Client: The target is the enamine deaminase RidA from Chloroflexota: MAIERSNPSALANPPGYSHVVKDGTTIYVAGQLARNNKGETVGEGNFAAQAEQVFKNVQAALESVGSDMHHIMKMNVFMTHREDIPEYRVIKSKFVPDNDLPVSTLILCSGLADPVFRIEVEVIATIA

The starting nanobody, numbered sequentially along its chain, is: QVQLVESGGGLVQAGGSLRLSCAASGSISNVLATGWYRQAPGKQRELVAAIIKSGRILYADSVKGRFTISRDNAKNTVYLQMNSLKPGDTAVYYCNLFLDLGGNDVDYWGQGTQVTVSS

Predicted structure:
Amino acid sequence: MAIERSNPSALANPPGYSHVVKDGTTIYVAGQLARNNKGETVGEGNFAAQAEQVFKNVQAALESVGSDMHHIMKMNVFMTHREDIPEYRVIKSKFVPDNDLPVSTLILCSGLADPVFRIEVEVIATIA
Amino acid sequence: QVQLVESGGGLVQAGGSLRLSCAASGSISNVLATGWYRQAPGKQRELVAAIIKSGRILYADSVKGRFTISRDNAKNTVYLQMNSLKPGDTAVYYCNLFLDLGGNDVDYWGQGTQVTVSS
């Protein structure tokens, strides 16, 4: 069994963890926040911009290891404001294909690693 | 039950305009979002425009400034005014109604209406 760990250049350097772990055909993507590859916050005060960046980060992570948004098996969504859920759903529909929907959990939590963030998404996927 | 019927599609020359309508019938309550999506052959369905329960309006970047979404709550109808149409806007346009049915969120989709923009 070969476990491969990587940090794609499209993502910011993670302090103390790996963005992507691949174990055979199974891919684990660390929770993605609204940060670009320079580590700068994207979309402060703008949930749609944050959600878009988060999903772009998930997509880049999956594509770096031979997967894509069609091969997500499980999606965990952490959000801080209930009123953002309808907009989350609209933004998600731009990235997660209707014909390959993952199992999903959405939790409203008291906060994420920095109060500026309104959404974090982690996924488990299979190779394409 | 909810049914959505799109109308207003058709063939139009580049630079032209169309107005799509989506009439909803049935038990319509607690609308979380409504809007328009489109799908070109061989592509994923993509957001065009949506109105969120909060009143916020979202547009795809490719249509911003050219398309306007609106709704008439008395008629349970959502509209998409499409101006300055381009060949790249050619697609089947679907309306969507996202409802909260007492803790179970449900999507309703129309059958789709074809928009074809010729050069």

Consultant: Every structure here is a computed model of target and binder, and every outcome is a prediction rather than a measurement.

Client: What does the first round, Ala33→Leu + Asn96→Asp + Asp107→Ser in the binder, do?

Consultant: It scores below the starting design, which remains the current lead. The mutations enlarge a CDR1 side chain and move a negative charge within CDR3. Neither design has a reliable placement on the target, so contacts cannot explain the difference.

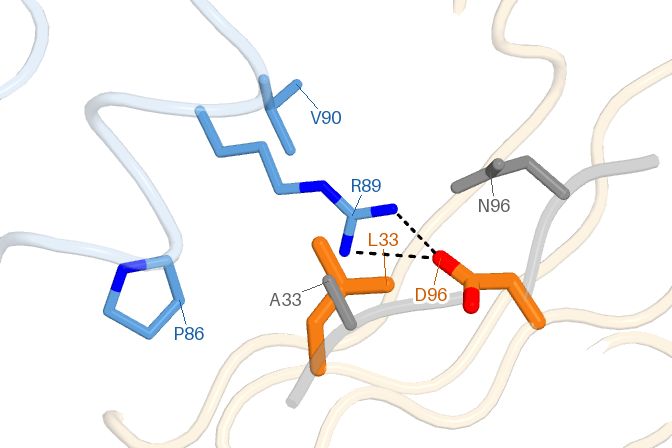
Ala33→Leu and Asn96→Asp with target Pro86, Arg89 and Val90, showing old side chains in gray, new ones in orange and target residues in blue. Dashes in these pictures mark polar contacts in a single prediction; the text follows the consensus of the predictions, so the two can differ.

Client: How about Leu32→Ser + Leu58→Phe + Asn96→Glu + Asp107→Trp?

Consultant: This also scores below the start. CDR1 loses a hydrophobic side chain, while CDR2 and CDR3 each gain an aromatic one, but the binding position stays uncertain.

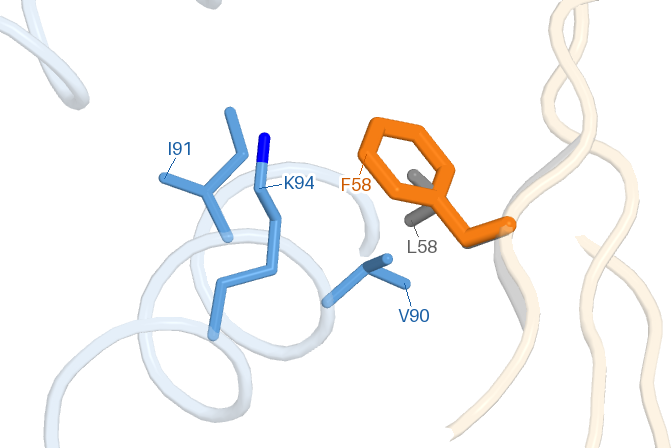
Leu58→Phe with target Val90, Ile91 and Lys94, the old binder overlaid on the new pose.

Client: And Leu32→Val + Ile52→Pro + Leu58→Phe + Phe98→Ser?

Consultant: The set is predicted to destabilize the complex. Proline restricts the CDR2 backbone and serine replaces a CDR3 ring, though without a trustworthy pose neither can be blamed.

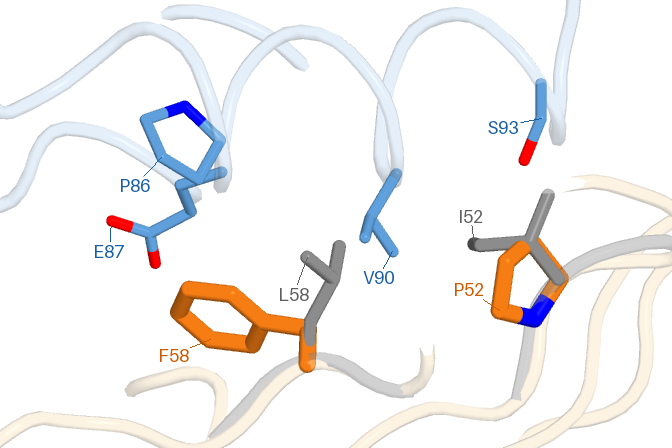
Leu58→Phe and Ile52→Pro with target Pro86, Glu87, Val90 and Ser93, the old binder overlaid on the new pose.

Client: What happens with Leu32→Phe + Asn96→Asp?

Consultant: The pair scores below the start, which is still the current lead. With a ring added to CDR1 and an acid to CDR3, the model still finds no convincing fit.

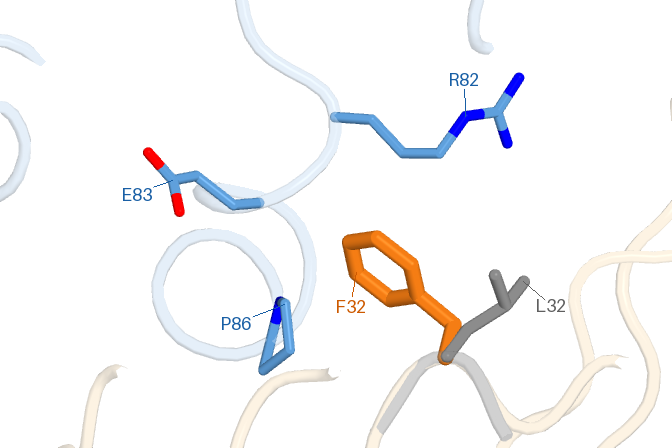
Leu32→Phe with target Arg82, Glu83 and Pro86, the old binder overlaid on the new pose.

Client: What about Ile52→Met + Arg56→Tyr?

Consultant: These CDR2 mutations are predicted to stabilize the complex, and they give us a new current lead. The binder now takes up a definite position against the target's helices. Met52 rests on target Val90 and Ile91, a hydrophobic patch suited to a flexible, nonpolar chain. Tyr56 lies against target Ala48 and Ala49 and hydrogen-bonds to Glu52. Small alanines leave room for a ring, and tyrosine's hydroxyl can pair with a neighboring acid. Either mutation, or both, could account for the gain.

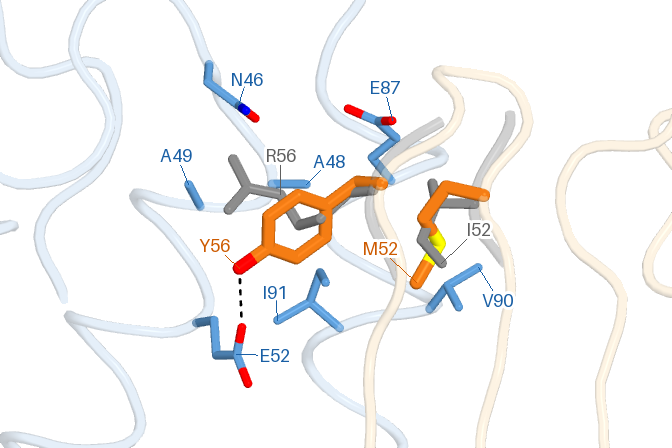
Ile52→Met and Arg56→Tyr with target Ala48, Ala49, Glu52, Val90 and Ile91, the old binder overlaid on the new pose.

Client: From there, how does Tyr56→Arg + Asp105→Leu fare?

Consultant: It scores below the current lead, and the pose becomes uncertain again. The binder gives up both the tyrosine that covered the target's alanines and the CDR3 salt bridge from Asp105 to target Arg89. Arginine could in principle pair with target Glu52, but it is probably a poorer match for the alanines.

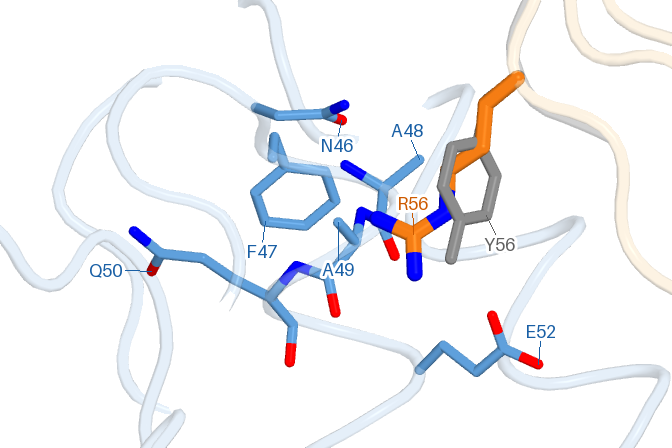
Tyr56→Arg with target Ala48, Ala49 and Glu52, overlaid on the earlier pose.

Client: And Ser54→Asp + Leu58→Tyr + Asp105→Glu?

Consultant: That scores far below the current lead, with no dependable pose. Binder Ser54 hydrogen-bonds to target Glu87, so aspartate there would bring two negative charges together. Binder Leu58 sits against target Glu52, Ile91 and Lys94, where tyrosine may be too bulky. Glutamate at 105 keeps the charge that pairs with target Arg89, but lengthens its reach.

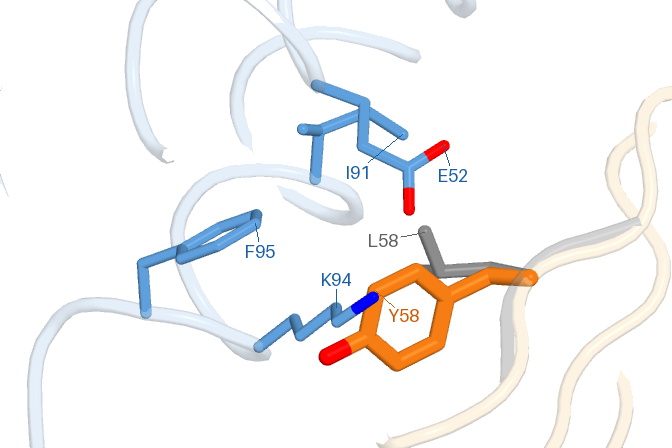
Leu58→Tyr with target Glu52, Ile91, Lys94 and Phe95, overlaid on the earlier pose.

Client: What does Ala33→Asp + Leu58→Phe do?

Consultant: It is predicted to destabilize the complex severely, and the placement is no longer reliable. Binder Ala33 touches target Val90, where an acid would pay for shedding water without finding a partner. Phenylalanine puts another rigid ring into Leu58's spot by target Ile91. Both are plausible causes.

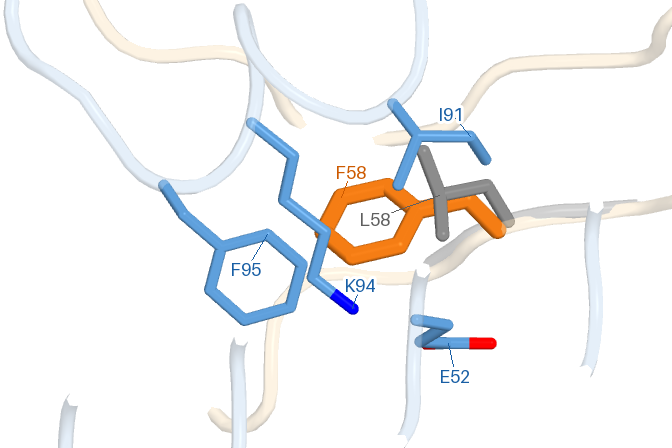
Leu58→Phe with target Glu52, Ile91, Lys94 and Phe95, overlaid on the earlier pose.

Client: How about Leu58→Ile + Asp105→Ile?

Consultant: This pair scores above the current lead and replaces it. Where Leu58 met target Glu52, Ile91 and Lys94, Ile58 lies on the hydrophobic Val90 and Ile91. Binder position 105 trades its salt bridge to target Arg89 for packing against Pro86. Binder Ser54 loses its hydrogen bond to target Glu87, but an unfavorable approach between binder Lys64 and target Lys56 also disappears. Nonpolar packing and reduced repulsion may together outweigh the lost polar bonds.

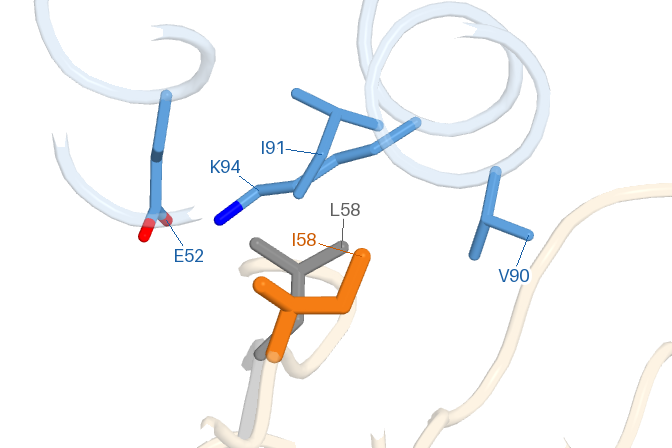
Leu58→Ile with target Glu52, Val90, Ile91 and Lys94.

Client: What comes of Ala33→Arg + Tyr56→Glu + Ile58→Arg?

Consultant: The variant falls far below the current lead and has no clear pose. Binder Ala33 only grazes target Val90 and Ile58 covers Val90 and Ile91, so both arginines would bring charge to a greasy patch. Glutamate at 56 removes the ring from the target's alanines and would face another acid, target Glu52.

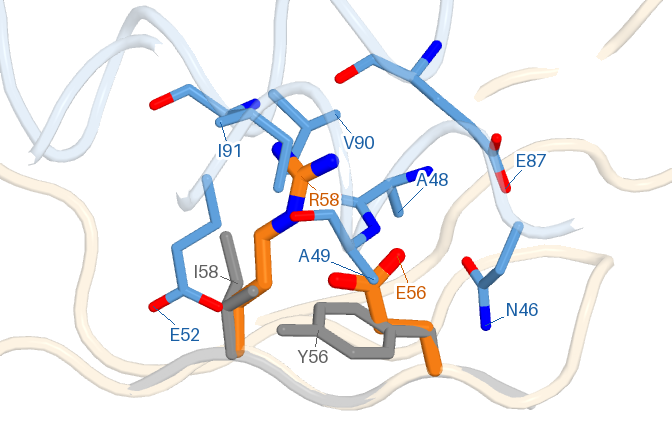
Ile58→Arg and Tyr56→Glu with target Ala48, Ala49, Glu52, Val90 and Ile91, overlaid on the earlier pose.

Client: And Ser54→Thr + Phe98→Met + Asp100→Trp?

Consultant: Together they are predicted to stabilize the complex, and all three carry forward. Binder Ser54 only brushed target Asn46 and Glu87, whereas Thr54 hydrogen-bonds to Glu87. In CDR3, Met98 keeps Phe98's packing on target Pro86 and Val90 while dropping Arg89. Binder position 100 has no consistent contact before or after. Binder Ile58 also shifts off target Val90 to reach Glu52 and Lys94. The hydrogen bond may help, but this round cannot separate the contributions.

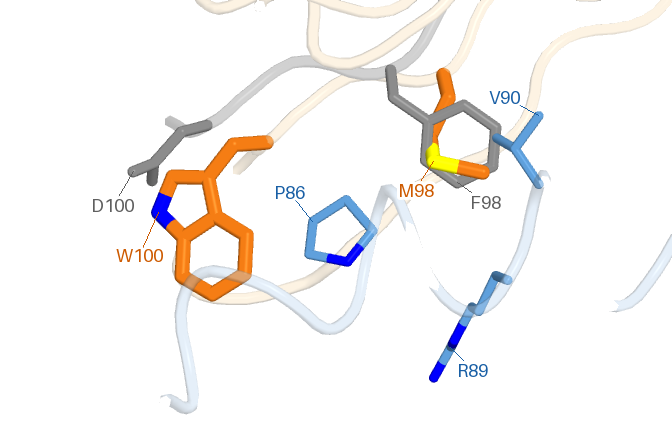
Phe98→Met and Asp100→Trp with target Pro86, Arg89 and Val90.

Client: What about Leu32→Tyr + Ile58→Trp + Met98→Phe + Ile105→Met?

Consultant: A large destabilization is predicted, and the binder has no settled position. In the current lead, binder residues 32, 98 and 105 all touch target Pro86, so changing them together may crowd it. Tryptophan also asks for much more room than Ile58 takes among target Glu52, Ile91 and Lys94.

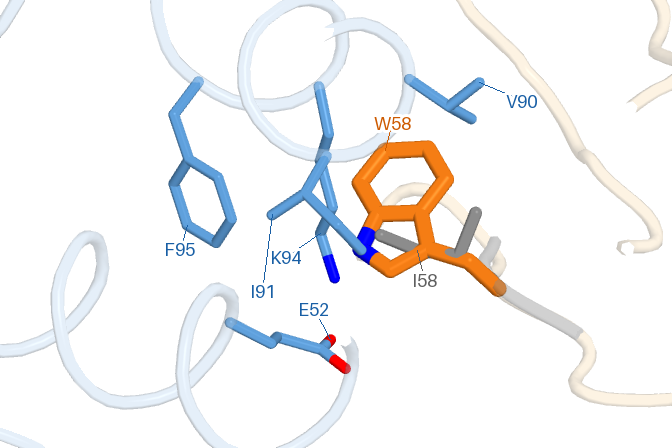
Ile58→Trp with target Glu52, Val90, Ile91 and Lys94, overlaid on the earlier pose.

Client: How does Ile58→Tyr + Ile105→Asp do?

Consultant: It scores far below the current lead, again without a credible pose. Aspartate might restore the salt bridge to target Arg89, but it sacrifices Ile105's nonpolar contact with Pro86 and Arg89. Every ring tried at binder position 58 has been part of a losing variant, which suggests limited room, although none came alone.

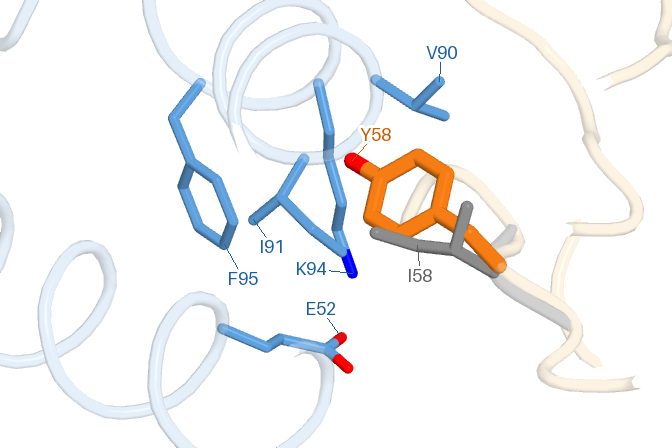
Ile58→Tyr with target Glu52, Val90, Ile91 and Lys94, overlaid on the earlier pose.

Client: And Leu32→Val + Ile58→Met + Ile105→Val?

Consultant: These are predicted to destabilize the complex greatly, though the binder keeps a defined pose. Met58 holds target Ile91 and Lys94 but loses Glu52, the shorter Val105 keeps Arg89 but loses Pro86, and binder Asp61's salt bridge to target Lys94 disappears. There are gains too: Val32 touches target Val90 as well as Pro86, binder Trp100 reaches Pro86, and binder Asn104 hydrogen-bonds to Arg89. The contacts don't fully explain so large a drop, but hydrophobicity alone is apparently not enough.

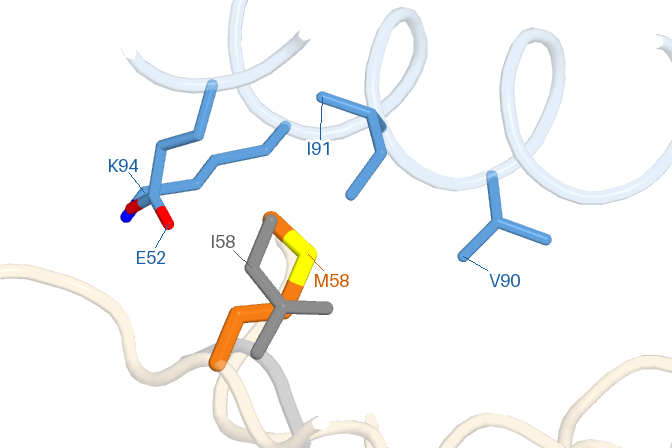
Ile58→Met with target Glu52, Val90, Ile91 and Lys94.

Client: What happens with Leu32→Asn + Tyr59→Asn?

Consultant: The result scores above the current lead and takes over. Asn32 rests on target Pro86 as leucine did, and Asn59 preserves a backbone hydrogen bond to target Lys94, which needs no particular side chain. The contact changes lie elsewhere. Binder Ala33 and Ile58 settle onto target Val90, and Trp100 reaches target Arg82. Meanwhile, Thr54 loses its bond to Glu87, and Ile58 leaves Glu52 and Lys94. Better coverage of Val90 is a possible reason for the gain.

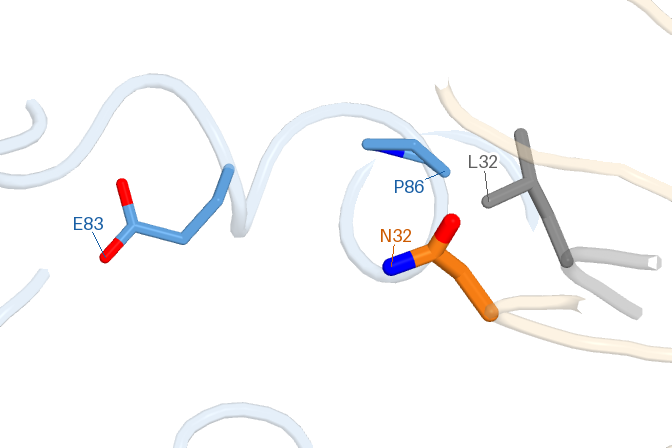
Leu32→Asn with target Glu83 and Pro86.

Client: How about Tyr56→Phe + Ile58→Arg?

Consultant: That pair scores far below the current lead, and the pose becomes unreliable. Phenylalanine could still cover target Ala48 and Ala49, but it lacks a hydroxyl for Glu52. Arginine replaces Ile58's nonpolar contact on target Val90 and Ile91 with a charge, close to the positive Lys94. The hydroxyl's own worth therefore stays unknown.

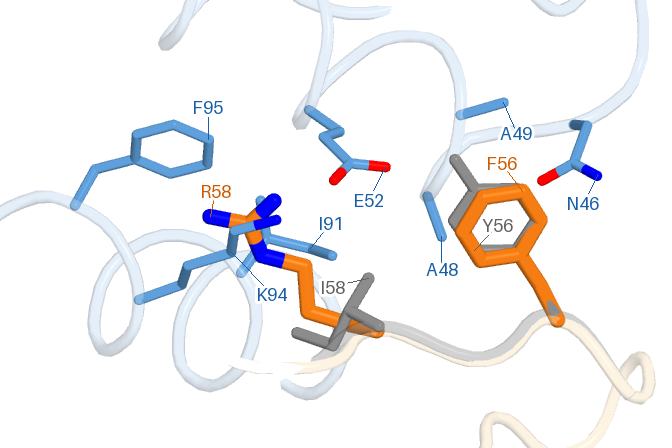
Ile58→Arg and Tyr56→Phe with target Ala48, Ala49, Glu52, Ile91 and Lys94, overlaid on the earlier pose.

Client: And Leu99→Thr + Gly102→Arg + Asn104→Ala + Val106→Arg?

Consultant: This CDR3 set is predicted to stabilize the complex and becomes the current lead. Binder Leu99 just skimmed target Pro86, and none of the four new side chains makes a lasting contact. Elsewhere, the binder's framework Tyr37 gains packing on target Ser93, Ile58 regains Lys94, and Trp100 loses contact with target Ile85. The effect may be indirect, perhaps through the loop's shape or charge.

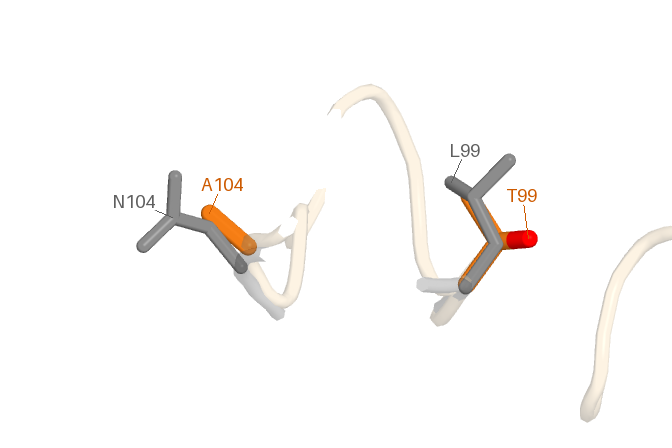
Leu99→Thr and Asn104→Ala, with no target residue near enough to be drawn.

Client: Which design is best overall?

Consultant: That one, which scores far above the start and has a confidently predicted interface: QVQLVESGGGLVQAGGSLRLSCAASGSISNVNATGWYRQAPGKQRELVAAIMKTGYIINADSVKGRFTISRDNAKNTVYLQMNSLKPGDTAVYYCNLMTWLRGAIRDYWGQGTQVTVSS

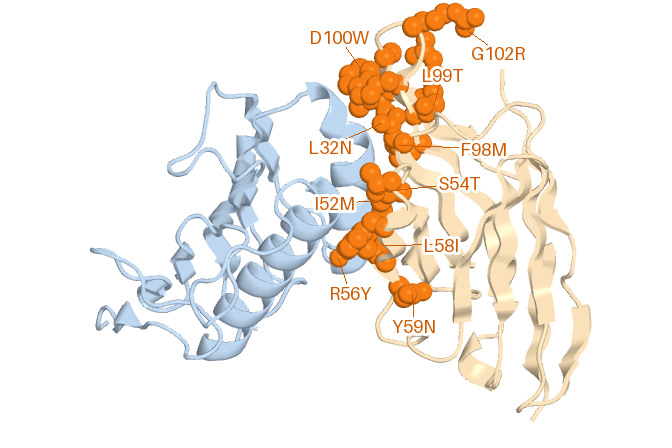
The final complex, with the target in pale blue, the binder in pale orange and side chains that differ from the start as orange spheres.

Client: So what does this target want from a binder?

Consultant: The predictions favor well-fitted nonpolar side chains on the helical surface around target Pro86, Val90 and Ile91. In the binder, that means a small Ala33 on Val90, flexible Met52 and branched Ile58 on Val90 and Ile91, and Met98 on Pro86, Arg89 and Val90. Asn32, Trp100 and Ile105 complete the cover of Pro86, with Trp100 also reaching Arg82 and Ile105 reaching Ile85. At binder position 56, they favor tyrosine, which both covers target Ala48 and Ala49 and hydrogen-bonds to Glu52.

Other contacts extend this core. The backbone of binder Asn59 bonds to target Lys94. In the framework, Leu47 rests on that same lysine, Tyr37 hydrogen-bonds to target Ser93, and Gln44 bonds to the backbone of target Asp98 and Asn99.

The predictions argue against rings or arginine at binder position 58, charges at 33, replacing Tyr56, and an acid at 54 facing target Glu87. Since every round combines mutations, each of these preferences remains an inference.